# Designing a minibinder against a GCN5 N-acetyltransferase

The target, N-acetyltransferase GCN5 from Gammaproteobacteria (possibly one domain of it): MEIRVFRQEDFEEVITLWERCDLLRPWNDPEMDIERKMNHDVSLFLVAEVNGEVVGTVMGGYDGHRGSAYYLGVHPEFRGRGIANAVA

The starting 90-residue minibinder: MELSPEELRRERIRYYAVQALLMAYLALKLGEDVEAGPYRFRVSRSGDTLTIDIRGEFPDDPELNFDFSMEVPVSVRDDPQAFVRAFLRQ

Predicted starting complex, target first:
């Protein structure tokens, strides 16, 4: 597992990840949020990567008195799944 | 059932560990305290050393709770893989 800064080529994969994590709300504009972050402080937009695949994100910020974290997501395939159904 | 309760807990630990890893590194890069959901991270600096207190509280499954500290060199801000290796040893 590696941590790195977001790159433009990650755009579609990250949007898909956020959709699967249910992080997108009607009042959010994720494309604008990414564009704004790329133009101001991309160093706080972090991705976790495994075998070339983005499996997690966090978008960080500082509002003048403490740090903040947005879009904290982990790919659903890294969640606790694989429960085989018992025969019912 | 094919997954035991222990196996399910291990999968949850992996999921939360990825979130905590990202949050911890974010906090180190900022040099500021960061809180989100169950995670509470505190950062302080003494010389060329950063100390991060890493805390997660999960009321629905307290066995997932964690509370530990790491000391890392300031240089990890430019070497995230060194931080990942140190974090995963916890």
């Amino acid at each position: 597992m590696e941590i790195r800064v977001f790159r433009q080529e990650d755009f579609e994969e990250v949007i898909t990840l956020w959709e699967r994590c249910d992080l997108l709300r009607p009042w959010n504009d994720p494309e604008m949020d990414i564009e704004r972050k790329m133009n101001h402080d991309v160093s706080l937009f972090l991705v976790a990567e495994v075998n070339g695949e983005v499996v997690g994100t966090v978008m960080g910020g500082y509002d003048g008195h403490r740090g903040s974290a947005y879009y904290l997501g982990v790919h659903p395939e890294f969640r606790g799944r694989g429960i085989a159904n018992a025969v019912a | 059932m094919e997954l035991s309760p222990e196996e399910l807990r291990r999968e949850r630990i992996r999921y939360y560990a990825v979130q905590a890893l990202l949050m911890a590194y974010l906090a180190l890069k900022l040099g500021e305290d960061v809180e989100a959901g169950p995670y509470r991270f505190r950062v302080s600096r003494s010389g060329d050393t950063l100390t991060i207190d890493i805390r997660g509280e999960f009321p629905d499954d307290p066995e997932l709770n964690f509370d530990f500290s790491m000391e890392v060199p300031v240089s990890v801000r430019d070497d995230p893989q060194a931080f990942v290796r140190a974090f995963l040893r916890q």

The binder's first helix lies across the target's hydrophobic strand residues I3, L46 and V58 and its loop from L72 to G80. The following binder loop meets target Y62 and G67, and the third helix reaches target I3. Every structure and change in binding here is computed, not measured.

Each candidate makes replacements in the reference, the best binder so far, and is compared with it.

## L3I and K29W

Problem: Would you expect L3I with K29W to loosen the binder's hold?

Solution: Yes, the predicted hold is far looser, and the reference stays. Binder loop residue L3 has no steady contact, while K29, in the first helix, hydrogen-bonds to the backbone of target S43. Losing that bond may matter, but the candidate has no reliable pose to inspect.

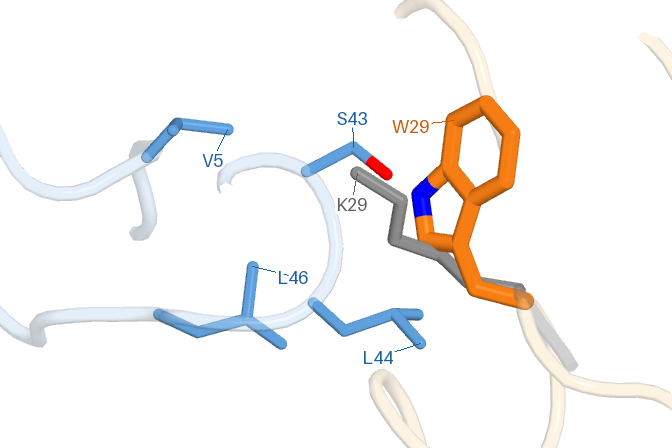
K29W, overlaid on the earlier pose near target S43, L44 and L46, with the old side chain gray, the new one orange and target residues blue. Dashes in these pictures mark polar contacts in a single prediction; the discussion ignores those that don't recur across predictions.

## Y15I

Problem: How does Y15I look for binding?

Solution: Promising: predicted binding improves, and I15 is kept. In the first helix, tyrosine touches target V74 and R79; isoleucine touches only V74. A compact hydrophobic side chain probably suits this valine better than a large ring.

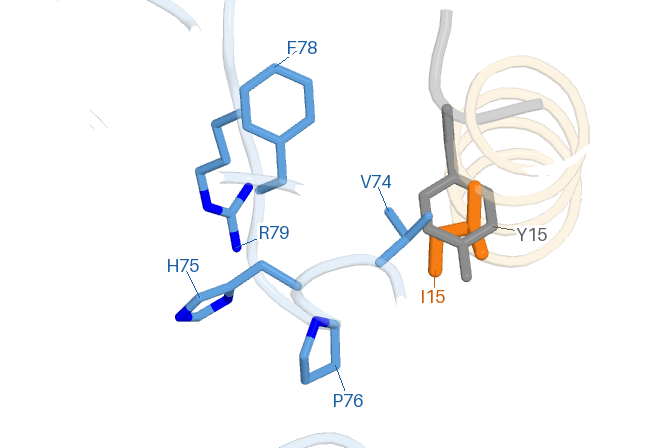
Y15I beside target V74, P76 and R79.

## E11Q and A17G

Problem: Do E11Q and A17G hurt or help binding?

Solution: They help in the prediction, and both carry forward. Binder E11 only grazes target R79, whereas Q11 hydrogen-bonds to the backbone of target P76 and F78, plausibly because an amide can donate hydrogen bonds. Further along the helix, G17 brushes target I83, where alanine had no steady contact. Neither replacement is isolated.

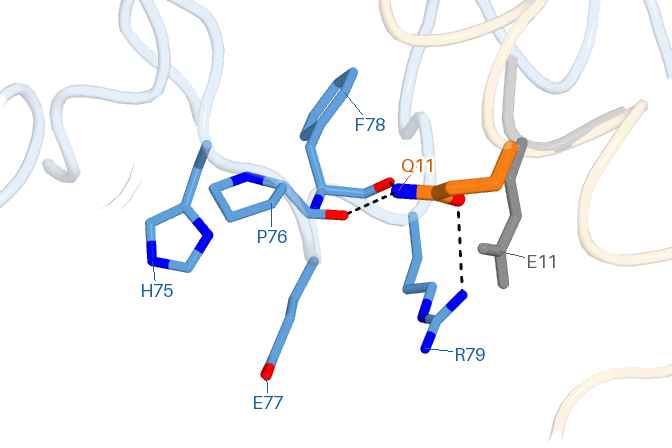
E11Q beside target P76, F78 and R79.

## L21I and L22I

Problem: Would you expect L21I with L22I to weaken the grip?

Solution: Yes, the modelled grip weakens, so both leucines stay. Mid-helix, position 21 trades target I3 for M1, while position 22 loses target I3 and G56 and gains V47. Isoleucine branches nearer the backbone and may fit this surface less well.

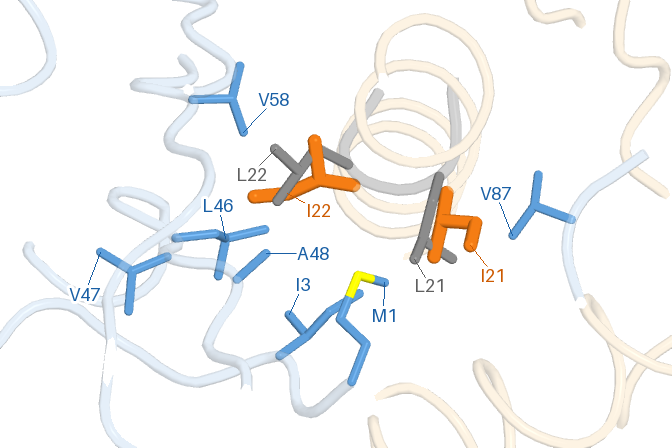
L22I and L21I near target M1, I3, A48 and V58.

## R14Q, M23L and V34I

Problem: How do R14Q, M23L and V34I look for binding?

Solution: Promising: computed binding improves, and all three enter the reference. Binder R14 sits near the likewise positive target R79; Q14 lies along target F78 to G80 and hydrogen-bonds to G80's backbone. L23 keeps target L72 but loses A69, and strand residue I34 keeps target G67 but loses S68. The credit cannot be divided.

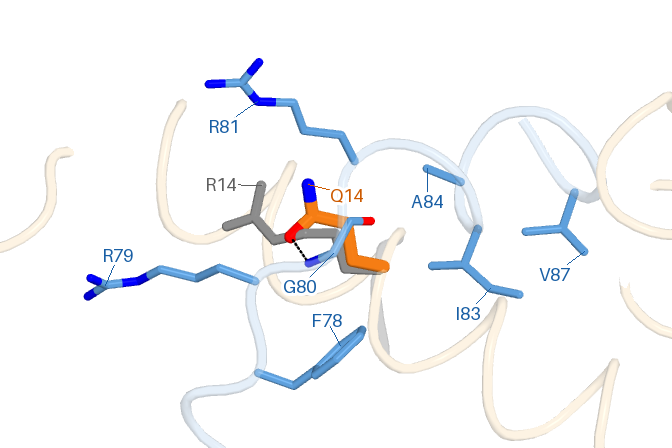
R14Q beside target F78, R79 and G80.

## F87M

Problem: Can you say whether F87M hurts or helps binding?

Solution: Neither, by prediction, so F87 stays. In the third helix, phenylalanine rests against target A86, while methionine finds no steady partner. That contact seems dispensable.

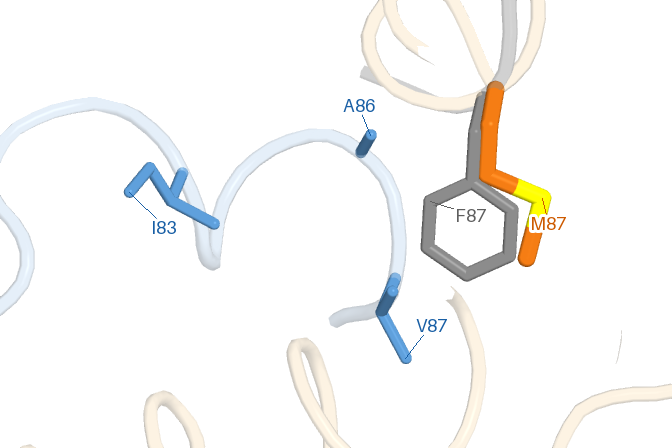
F87M near target I83, A86 and V87.

## I15G and D33L

Problem: Would you expect I15G with D33L to loosen the hold?

Solution: Yes, the predicted hold loosens greatly, and both are discarded. Glycine gives up contact with target V74 and P76 and, as the pose shifts, forms a backbone hydrogen bond with target R81. Loop residue L33 only skims target G67, losing D33's backbone bond there. Binder K29's bond to target S43 also goes. Either replacement could unseat the binder.

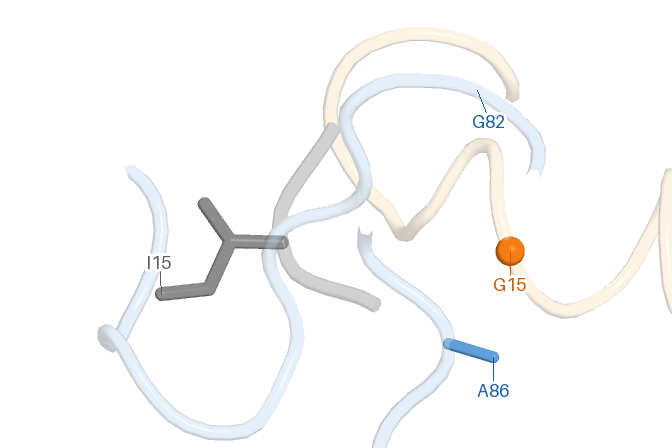
I15G near target G82 and A86, with the old binder overlaid on the new pose.

## Y16V, E32W and F87L

Problem: How do Y16V, E32W and F87L look for binding?

Solution: Poor; predicted binding deteriorates, and the reference stands. V16 loses tyrosine's faint touch on target V87, and L87 trades target A86 for a faint touch on V87. Loop residue W32 meets target Y62, as glutamate does. Lost contacts elsewhere, including binder L22 with target I3, suggest a disturbed fit.

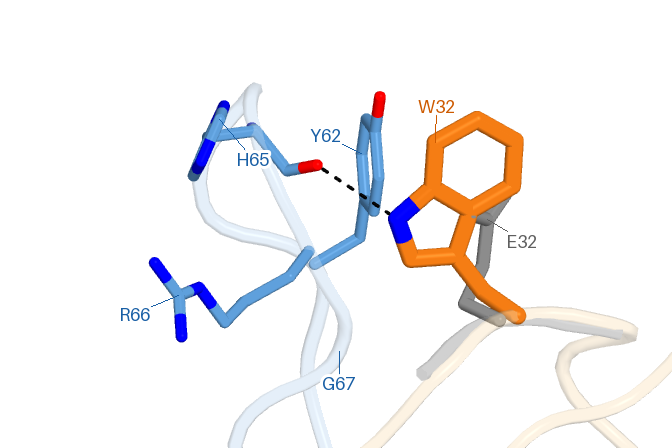
E32W beside target Y62, R66 and G67.

## E32A and A36H

Problem: Do E32A and A36H hurt or help binding?

Solution: They help in the model, and both are adopted. A32 keeps target Y62 and adds R66. In the first strand, A36 has no steady contact, but H36 reaches target A69 and L72 and hydrogen-bonds to A69's backbone. This new anchor may contribute, though it is not tested alone.

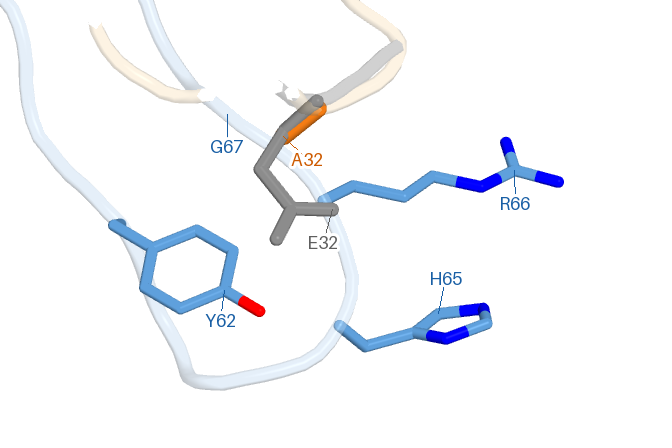
E32A beside target Y62, R66 and G67.

## Q19E

Problem: Would you expect Q19E to weaken the grip?

Solution: No, the predicted grip is about the same, and Q19 stays. Both first-helix side chains touch target L72, and glutamate adds V74. These hydrophobic neighbours offer the charge no partner.

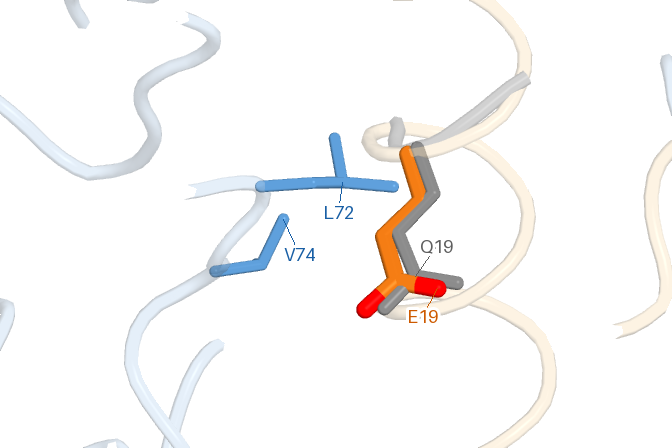
Q19E beside target L72 and V74.

## Q11E, Q14R, I15A and A32G

Problem: How do Q11E, Q14R, I15A and A32G look for binding?

Solution: Very poor; computed binding falls sharply, and none is kept. Positions 11 and 14 lose their hydrogen bonds to the backbone of target E77 and G80, and R14 approaches the positive target R81. A15 keeps target V74 but loses P76, while G32 loses target Y62 and R66. These losses may add up.

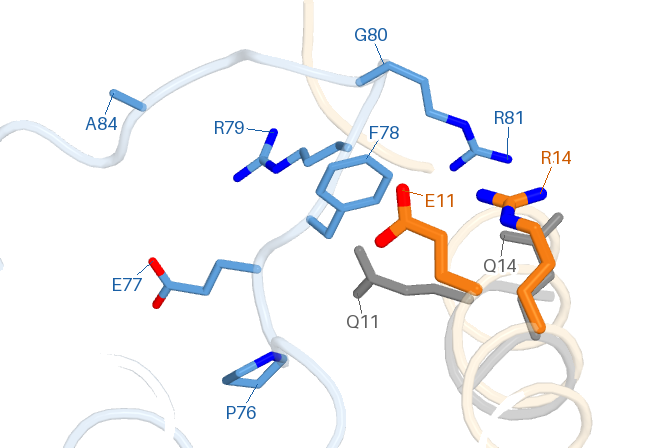
Q14R and Q11E near target E77, R79, G80 and R81.

## Q11Y, L21M, K29L and A32Y

Problem: Can you say whether Q11Y, L21M, K29L and A32Y hurt or help binding?

Solution: They hurt greatly in the prediction, so the reference stays. Y11 leans on target R79 and L29 on target L44 and L46, giving up bonds to the backbone of target E77 and S43. M21 keeps target M1 and I3, and Y32 hydrogen-bonds to target Y62. The new contacts apparently cannot make up for the losses.

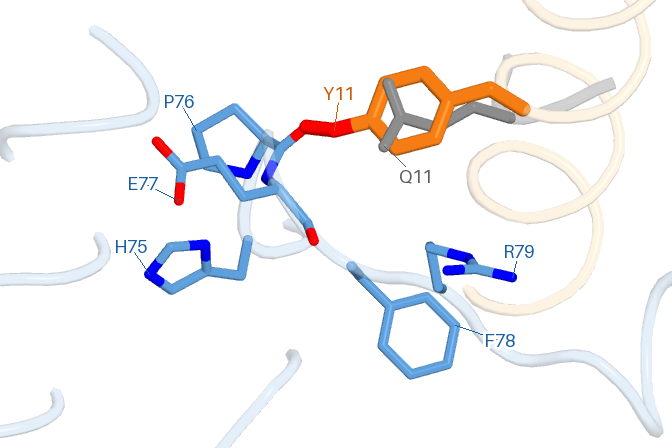
Q11Y beside target E77, F78 and R79.

## Q14R, L21M and V76M

Problem: Would you expect Q14R, L21M and V76M to loosen the hold?

Solution: No, the modelled hold is essentially unchanged, and none carries forward. R14 loses the bond to target G80 and lies against target R79 and A84, seemingly tolerating the nearby positive charge. M21 retains leucine's partners, and position 76, in the second helix, makes no steady contact either way.

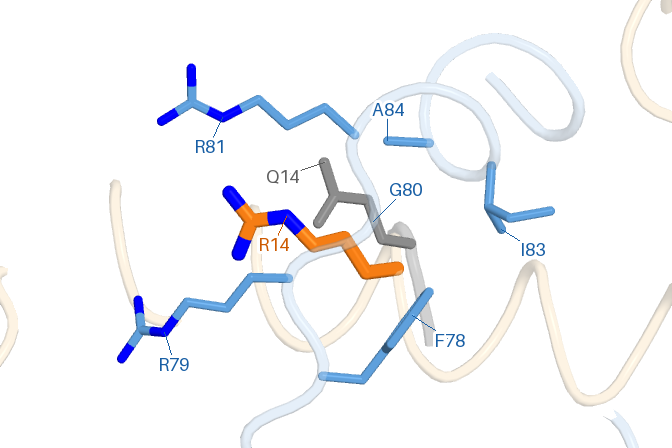
Q14R beside target R79, G80 and A84.

## R10V, L22Y and K29M

Problem: How do R10V, L22Y and K29M look for binding?

Solution: Very poor; predicted binding is far worse, and all are dropped. Binder R10 has no steady contact, but L22 nestles among target I3, A48 and V58. Tyrosine may crowd that space, and methionine cannot make lysine's bond to target S43. With no trustworthy pose, both explanations are tentative.

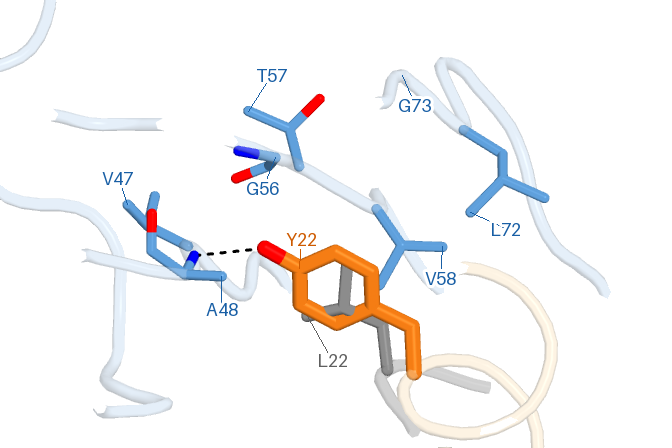
L22Y near target A48, G56, T57 and V58.

## Q14R

Problem: Does Q14R alone hurt or help binding?

Solution: Neither, in the prediction, and Q14 stays. Arginine exchanges target F78 and the G80 bond for contact with R79, while binder Q11 moves its bond from target E77 to P76. So position 14 alone probably explains neither the earlier gain with R14Q nor the sharp fall involving Q14R.

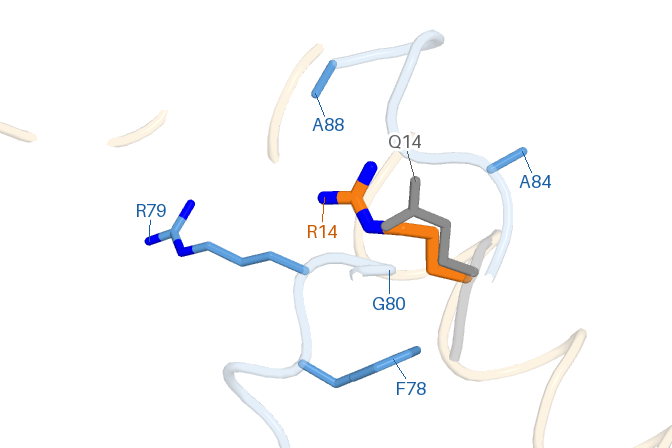
Q14R beside target F78, R79 and G80.

## L21M, L26A, L30I and L88E

Problem: Would you expect L21M, L26A, L30I and L88E to weaken the grip?

Solution: No, the predicted grip tightens, and all four are kept. M21 adds target I83, and third-helix residue E88 meets it too, replacing leucine's contact with target A86. A26 gives up leucine's packing against target L44, V58 and G60, only brushing L46 and V58. I30 adds target G61 and G67 to L44 and Y62. The smaller alanine may let the first helix settle differently, but no replacement is isolated.

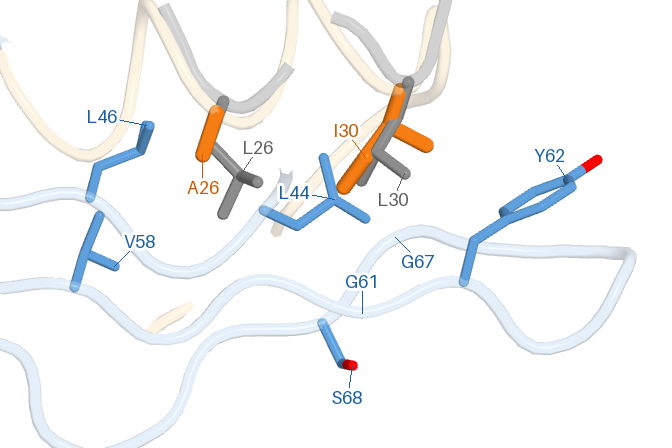
L30I and L26A near target L44, V58, G61 and Y62.

## Q19E

Problem: How does Q19E look for binding in this new reference?

Solution: Unremarkable, with computed binding about level, so Q19 remains. Both side chains touch target L72 and V74, suggesting that their similar shape matters more than charge.

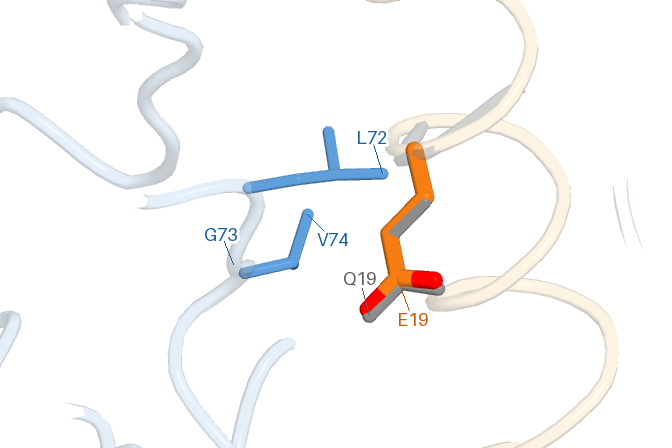
Q19E beside target L72, G73 and V74.

## Q14R and P80A

Problem: Can you say whether Q14R and P80A hurt or help binding?

Solution: Neither, as modelled, and the reference stands. R14 hydrogen-bonds to the backbone of target R79 instead of G80, and third-helix residue A80 touches target I3 as proline does. Each seems an adequate substitute.

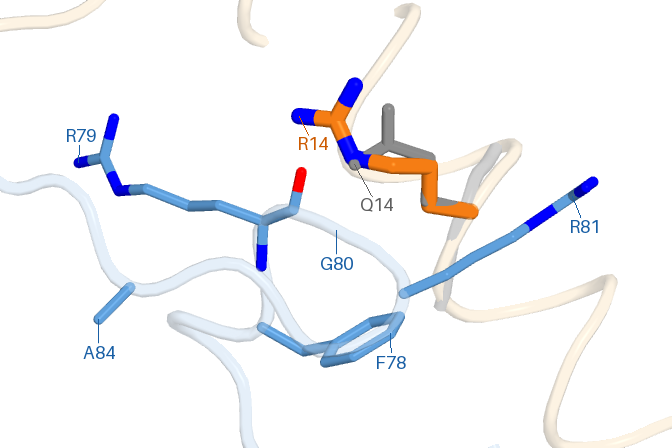
Q14R beside target F78, R79 and G80.

## What this target wants

The best design is the candidate that adds L21M, L26A, L30I and L88E. It is predicted to bind far better than the start, with a confidently modelled interface.

Its sequence: MELSPEELRRQRIQIYGVQAMLLAYAALKIGADIEHGPYRFRVSRSGDTLTIDIRGEFPDDPELNFDFSMEVPVSVRDDPQAFVRAFERQ

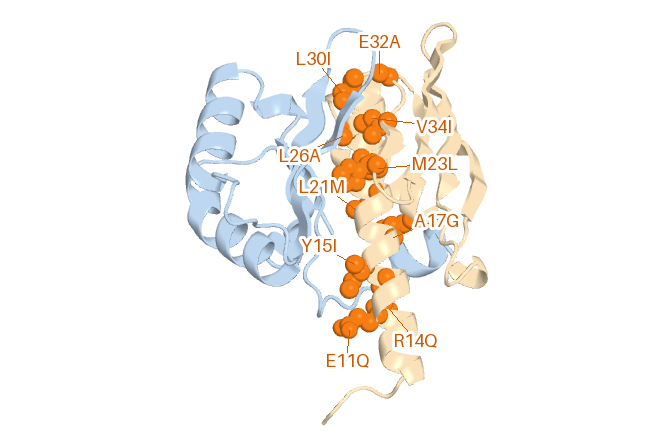
The final complex, with the target pale blue, the binder pale orange and side chains that differ from the start as orange spheres.

The predictions favor a hydrophobic first-helix face: I15 against target V74, M21 by target M1 and I3, L22 among target A48 and V58, and I30 by target L44 and Y62, with room for alanine at 26. Only Y15I improves predicted binding as a lone replacement; the other gains come in groups.

Around that face, they favor hydrogen bonds to the target's backbone: binder Q11 to the E77–F78 loop, K29 to S43, D33's backbone to G67, and H36 to A69. Binder position 32 appears to suit alanine. Positions 14, 19, 80 and 87 tolerate arginine, glutamate, alanine and methionine, respectively.

The predictions caution against replacing binder K29, Q11 or L22, shrinking I15, or putting glycine or a large aromatic at 32, although each warning rests on candidates with several replacements.